The target was a nuclear transport factor 2 family protein from Haloferacales.

Target sequence: MKTTQEVLDRHLALFGEGDMDGILADYDDSSIIITPERTYRGLDEIPWFFEGLFADFGQEGAVANIDLQKVEGDIAYITWSGETPDKVYEFCTDTFVVQDGVITTQTYGGKIESK

Starting binder sequence: SKEEEEERQKREVEELIRQIKEMLKNGDITSEKYRELAKAMEKIQNNVDPSSISPELKERIFEFFELQRKFRKALKEKMRQ

Predicted complex (target, then binder):
């Protein structure tokens, strides 16, 4: 069983590679991602959230930086920033609740400006 | 109506699928083309809710996402050259 830190490390590496299938392996049908716009529920909807990020960060010249990470028991927390040709992700944060190696709940929010 | 709106959205996605398939087939893989496709799909996504759309529309959108992942991979490989 992966620890919370191991799940976080894997998640960040796979996001950096743009590996949708790898990222989704840490979610299941009970997982949710809560964002300001909507809640993405299960494996039918969670890819939708990530496709938006992959579309932005798949552009030439796009960068992302993990500014802070913390792990407290079953909870992982990050702050991060990034820039694409058409947007600035000025400050973003995610919280991950990990149970039995599965991300059961994630929150996402950020200040994102169009150029 | 909702059914008419979804039919329009389905046609829009199918056109994007046609375009990206043609670009992949012809090797017309550029950062500009990637951005154009991404912006067009973003507009569609802003007007649909994955929890409430028909299975058929959802399937077309996921088909486009799969092709977009292939396009990103091909673009990345080209930029390394």
């Amino acid at each position: 069983m992966k620890t919370t830190q191991e799940v976080l490390d894997r998640h960040l590496a796979l996001f950096g590679e743009g590996d949708m299938d790898g990222i989704l392996a840490d979610y299941d049908d009970s997982s949710i991602i809560i964002t300001p716009e909507r809640t993405y529920r299960g494996l039918d909807e969670i890819p939708w959230f990530f496709e938006g990020l992959f579309a932005d960060f798949g552009q030439e010249g796009a960068v992302a930086n993990i500014d802070l990470q913390k792990v407290e028991g079953d909870i992982a927390y990050i702050t991060w920033s990034g820039e694409t040709p058409d947007k600035v992700y000025e400050f973003c944060t995610d919280t991950f609740v990990v149970q039995d190696g599965v991300i059961t709940t994630q929150t996402y929010g950020g200040k994102i400006e169009s150029k | 109506s909702k059914e008419e709106e979804e039919e329009r959205q389905k046609r829009e996605v199918e056109e994007l699928i046609r375009q990206i398939k043609e670009m992949l087939k012809n090797g017309d893989i550029t950062s500009e083309k990637y951005r154009e496709l991404a912006k067009a799909m973003e507009k569609i996504q802003n007007n649909v809710d994955p929890s409430s759309i028909s299975p058929e529309l959802k399937e077309r959108i996921f088909e486009f996402f799969e092709l977009q992942r292939k396009f990103r991979k091909a673009l990345k490989e080209k930029m390394r050259q």

All structures and binding changes described here were predicted by computation, not measured.

## Mutant 1: E42F, I61M, R69K

With E42F, I61M and R69K, predicted binding was far weaker than for the starting design, which remained the reference. The original binder residues had formed salt bridges with target K87 (from E42) and E51 (from R69), while I61 lay against target W48. The mutant could not be placed reliably, so the loss could not be traced to any one substitution.

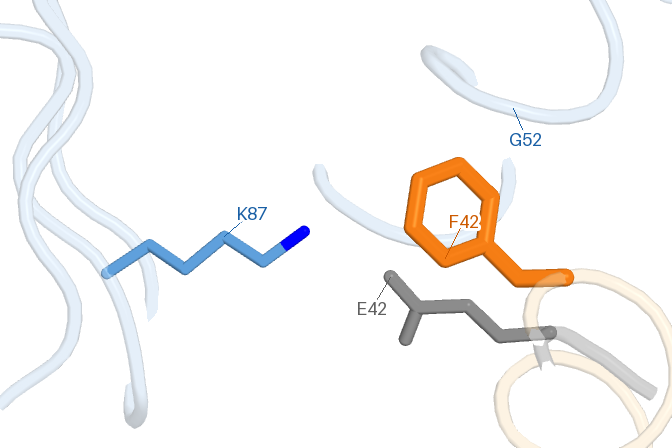
E42F, with the old side chain in gray, the new one in orange, and target G52 and K87 in blue. Throughout, dashed lines are the polar contacts of just the one model drawn; the text follows the consensus of the predictions, so the two can differ.

## Mutant 2: P50Q

P50Q caused a large predicted loss and was dropped. This proline, in the binder loop between helices 2 and 3, had rested against target R38, E45 and W48. Glutamine gave no trustworthy complex, suggesting that the rigid ring mattered for packing or for shaping the loop.

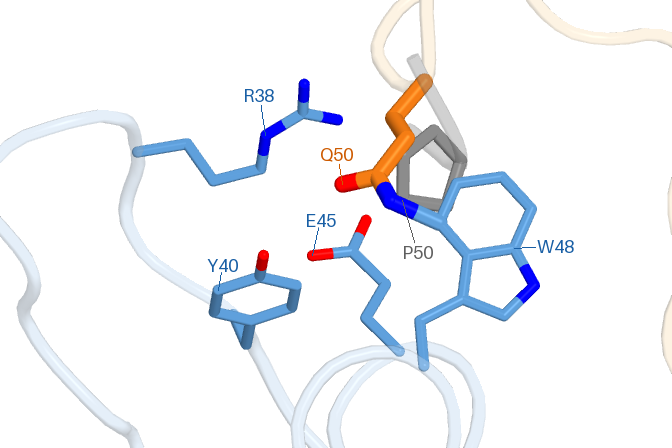
P50Q beside target R38, Y40, E45 and W48.

## Mutant 3: A38V

A38V made predicted binding far stronger, and this mutant became the reference. The alanine in binder helix 2 had only grazed target A55, whereas valine packed against it, probably filling a small gap with its extra methyl groups. Binder S31 and K39 also gained packing with target E60 and D86, respectively, although binder R72 lost its salt bridge to target E51.

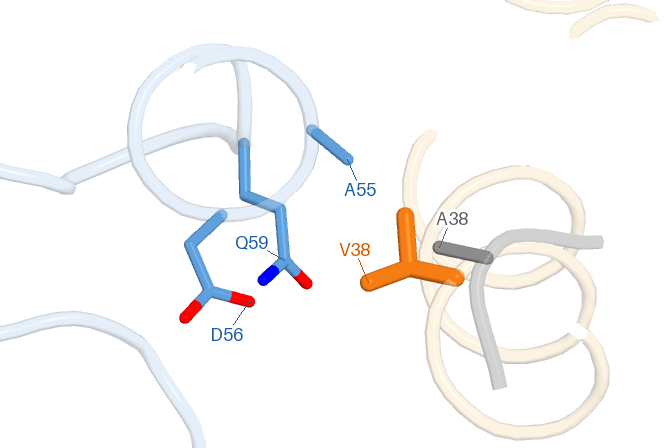
A38V with target A55, D56 and Q59.

## Mutant 4: F62Y

Predicted binding was essentially unchanged by F62Y, which was not kept. Either ring, projecting from binder helix 3, lay against target W48. The added hydroxyl formed a hydrogen bond to the backbone of target D44, perhaps only repaying the cost of leaving water.

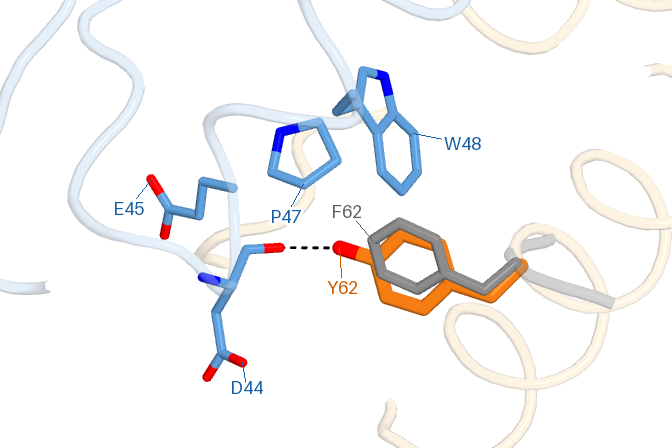
F62Y near target D44, E45, P47 and W48.

## Mutant 5: S31T, S51A, F65Y

Combining S31T, S51A and F65Y brought a large predicted loss, and the reference stood. Binder T31 still touched target E60 but lacked serine's hydrogen bond to it. Binder Y65 stayed against target E51 but lost phenylalanine's contact with target W48. Either change could have been costly, while binder position 51 only brushed target E45 before and after.

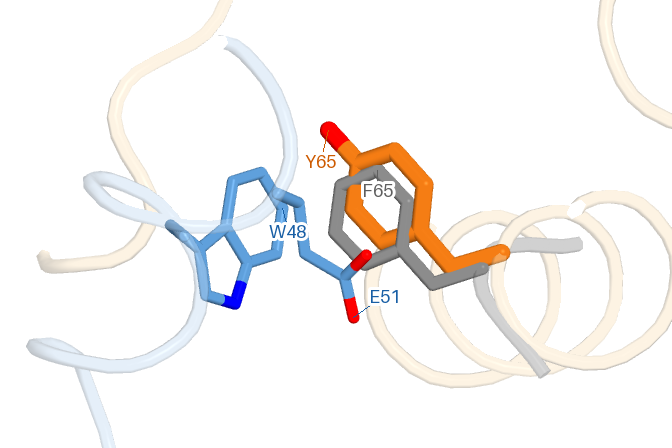
F65Y with target W48 and E51.

## Mutant 6: Y34K, Q45F, F65Y

The mutant carrying Y34K, Q45F and F65Y was predicted to bind far more weakly and was discarded. Binder Y34 had hydrogen bonded to the backbone of target A55 and packed against A55 and Q59, while binder Q45 and F65 had contacted target W48. No dependable arrangement emerged. F65Y had now appeared in two large losses, though never alone.

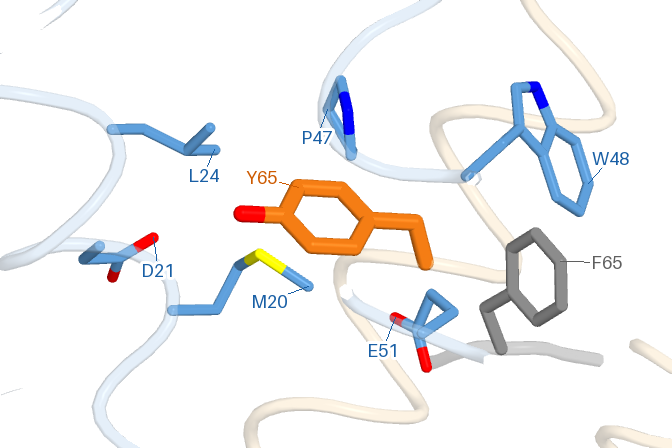
F65Y among target M20, P47, W48 and E51.

## Mutant 7: M41Q

On its own, M41Q weakened predicted binding and was not adopted. Methionine in binder helix 2 had made no consistent target contact, whereas glutamine reached target A55. Elsewhere, packing of binder S31 on target E60 and of binder K39 on target D86 disappeared as other contacts formed. This mixed exchange did not clearly explain the loss.

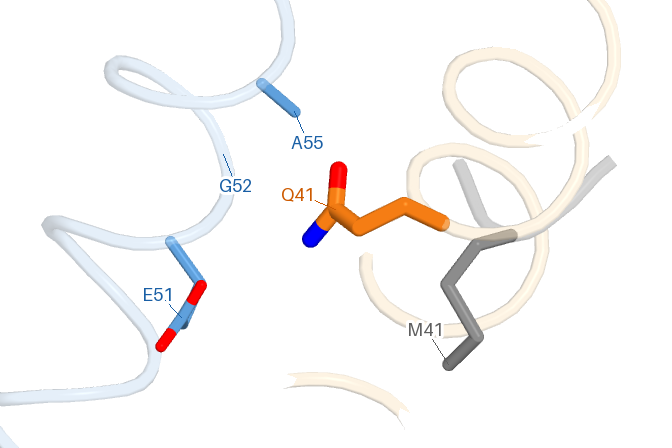
M41Q beside target E51, G52 and A55.

## Mutant 8: S31L

A large predicted loss followed S31L, so serine stayed. Its hydroxyl, on binder helix 2, had hydrogen bonded to target E60. Leucine, which has no side-chain donor, hardly reached that glutamate, and binder Y34 also lost its packing on target A55. A bulky hydrophobic group seemed poorly suited to this acidic partner.

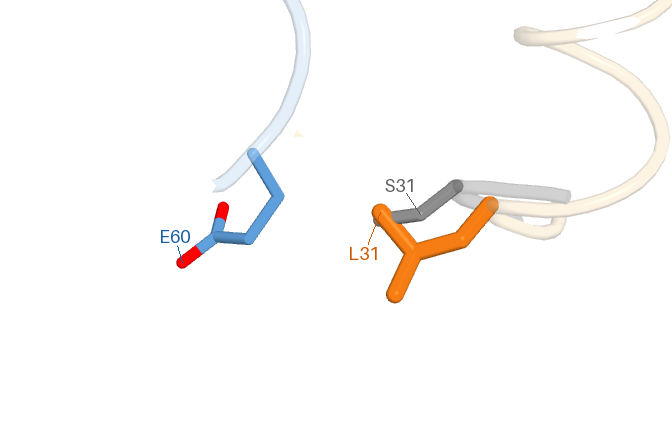
S31L next to target E60.

## Mutant 9: S31D

S31D left predicted binding far weaker, and the reference was retained. Aspartate made a hydrogen bond to the backbone of target E60 but brought its own negative charge close to that residue's carboxylate. Repulsion probably contributed, as may the loss of a salt bridge between binder R35 and target D86.

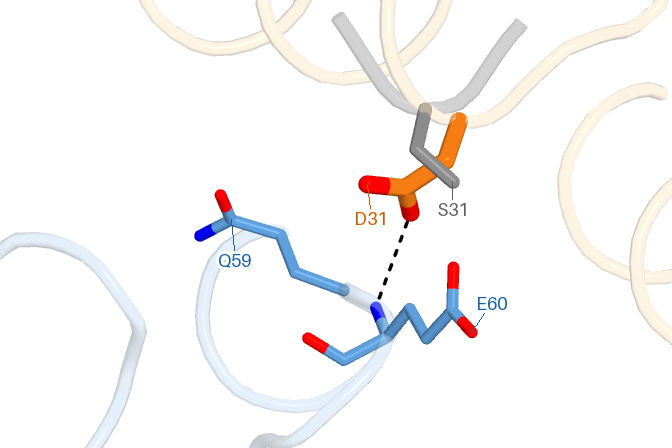
S31D with target Q59 and E60.

## Mutant 10: S51R, F65V, R72Y

Together, S51R, F65V and R72Y gave a large predicted loss, and none was kept. Binder F65 had covered target W48 and E51, and binder R72 had leaned on target F54 and G58; binder S51 was peripheral. Valine may have been too short to replace the ring, but the modelled complex was too uncertain to tell.

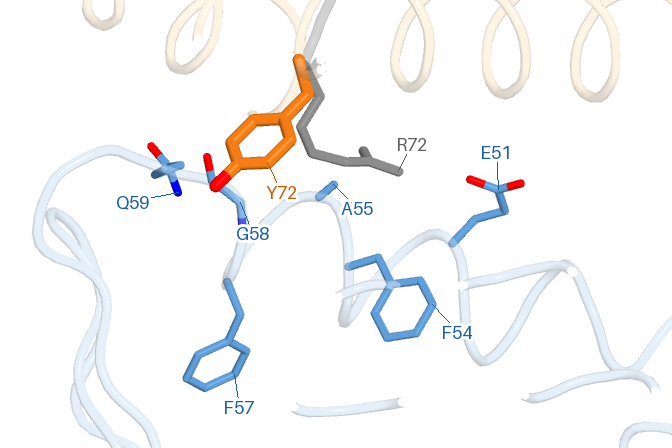
R72Y, overlaid on the reference pose, near target E51, F54, A55 and G58.

## Mutant 11: M41Q, V48L, Q68R

Predicted binding was stronger with M41Q, V48L and Q68R, and all three entered the reference. Where binder Q68 had skimmed target A55, arginine packed against it and formed a salt bridge with target E51. Binder Q41 hydrogen bonded to the backbone of that same glutamate. In the loop, binder L48 kept valine's contact with target W48, though not its backbone hydrogen bond to target R38. Since M41Q alone had been unfavorable, the gain presumably required one or both of its companions.

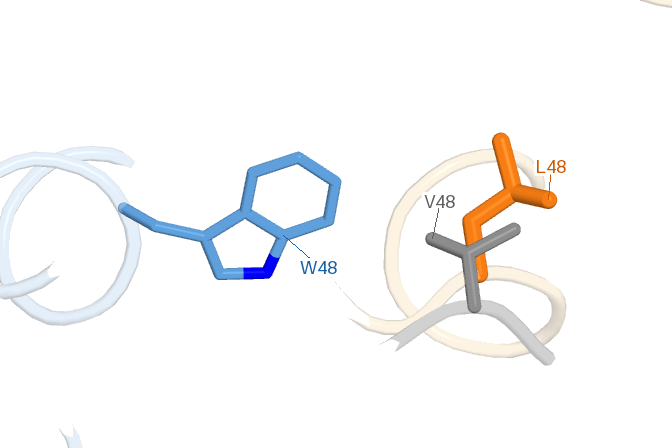
Binder V48L against target W48.

## Mutant 12: Y34W, Q45M, R69D

Y34W, Q45M and R69D produced a predicted loss against the new reference and were set aside. Binder W34 preserved tyrosine's hydrogen bond to the target A55 backbone. However, binder M45 gave up glutamine's hydrogen bond and most of its contact with target W48, and binder D69 lost arginine's salt bridge to target E51. These two changes looked the likelier causes, although neither was isolated.

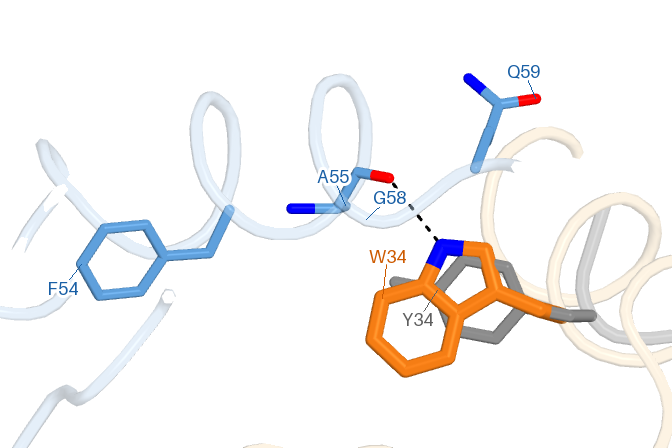
Y34W with target F54, A55, G58 and Q59.

## Mutant 13: E42D, I61V, R72L

E42D, I61V and R72L made little difference to predicted binding and were not carried forward. Binder D42 still paired with target K87, and binder V61 still met target W48. Binder L72 remained against target G58 without arginine's hydrogen bond to its backbone. Shorter side chains apparently sufficed when the charge pairing and packing survived.

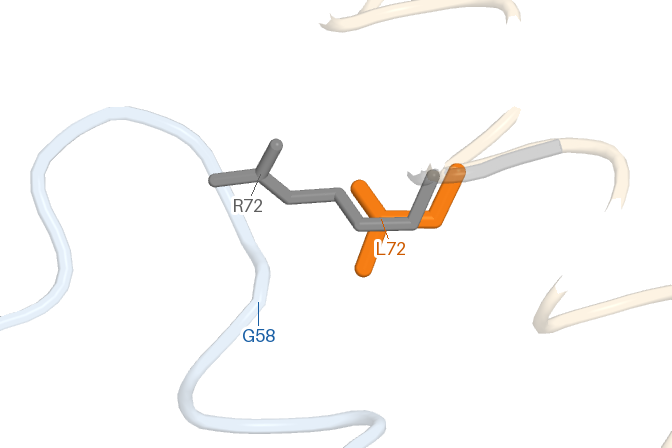
R72L beside target G58.

## Mutant 14: E42L, L48P, R72Y

Predicted binding fell sharply with E42L, L48P and R72Y, leaving the reference in place. No reliable binding geometry was found. Leucine could not reproduce binder E42's salt bridge to target K87, proline may have distorted the loop at target W48, and tyrosine may have crowded target G58, but their effects could not be separated.

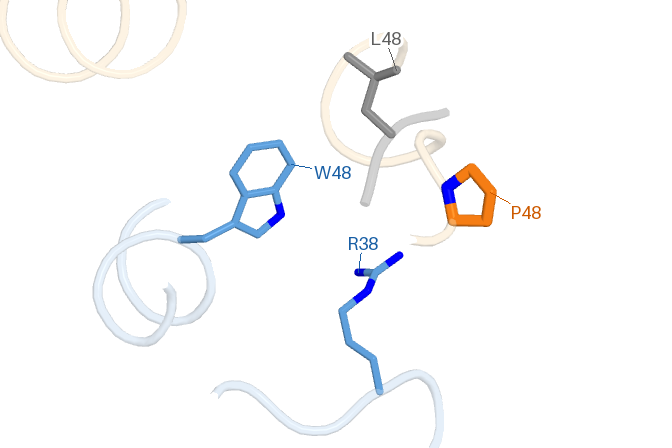
L48P, overlaid on the reference pose, with target R38 and W48.

## Mutant 15: S31G, Q41I, F65Q

The substitutions S31G, Q41I and F65Q weakened predicted binding and were dropped. Binder G31 and I41 had no persistent target contacts, forfeiting hydrogen bonds to target E60 and the E51 backbone. Binder Q65 touched target E51 but no longer W48. Both the missing polar contacts and the missing ring plausibly contributed.

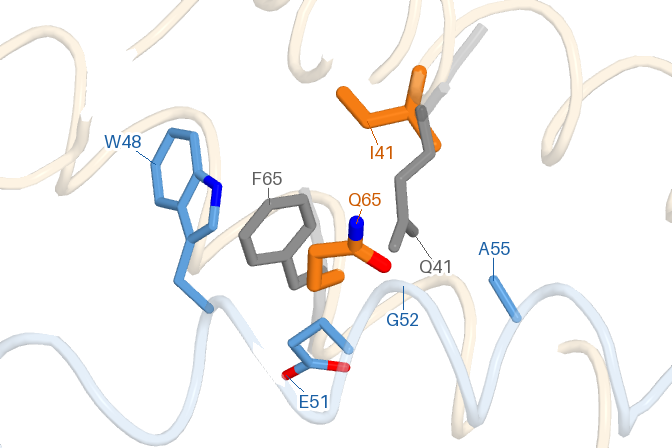
F65Q and Q41I with target W48, E51, G52 and A55.

## Mutant 16: R72N

R72N left predicted binding about level, and the reference was kept. Asparagine retained the hydrogen bond to the backbone of target G58 without arginine's packing there. Binder K76 gained a hydrogen bond to the same backbone, possibly compensating.

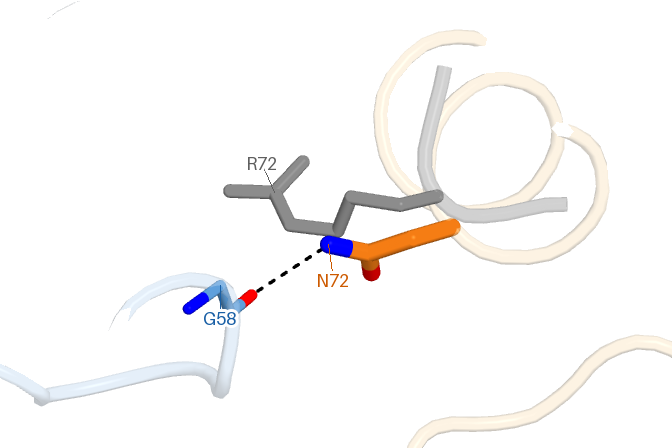
R72N next to target G58.

## Final design and target preferences

The best design was mutant 11, carrying A38V, M41Q, V48L and Q68R. Its predicted binding was far stronger than that of the starting design, and its interface was modelled with confidence.

Final binder sequence: SKEEEEERQKREVEELIRQIKEMLKNGDITSEKYRELVKAQEKIQNNLDPSSISPELKERIFEFFELRRKFRKALKEKMRQ

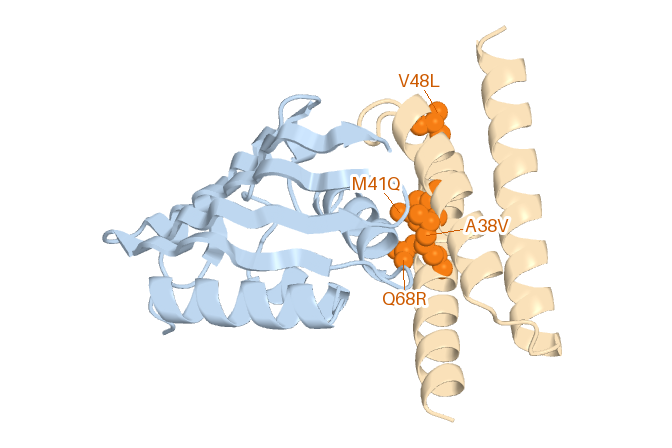
The final complex, with the target pale blue, the binder pale orange and side chains that differ from the start as orange spheres.

The predictions favored a largely hydrophobic cradle for target W48, built from binder L48, P50, I53, I61, F62 and F65, with Q45 adding a hydrogen bond. Around target A55 and Q59, they favored valine at binder position 38, alongside an aromatic residue at 34. Charged target residues had complementary binder partners: S31 for E60, R68 and R69 for E51, R35 for D86, D49 for R38, and an acid at 42 for K87.

The binder tolerated tyrosine at 62 and asparagine at 72, while Q41 appeared in a predicted gain only with L48 and R68. The predictions argued against a bulky or acidic residue at 31 and against exchanging P50 for glutamine. Less certainly, because the evidence came from combined substitutions, they disfavored replacing F65, removing the acid at 42, reversing the charge at 69 or putting tyrosine at 72.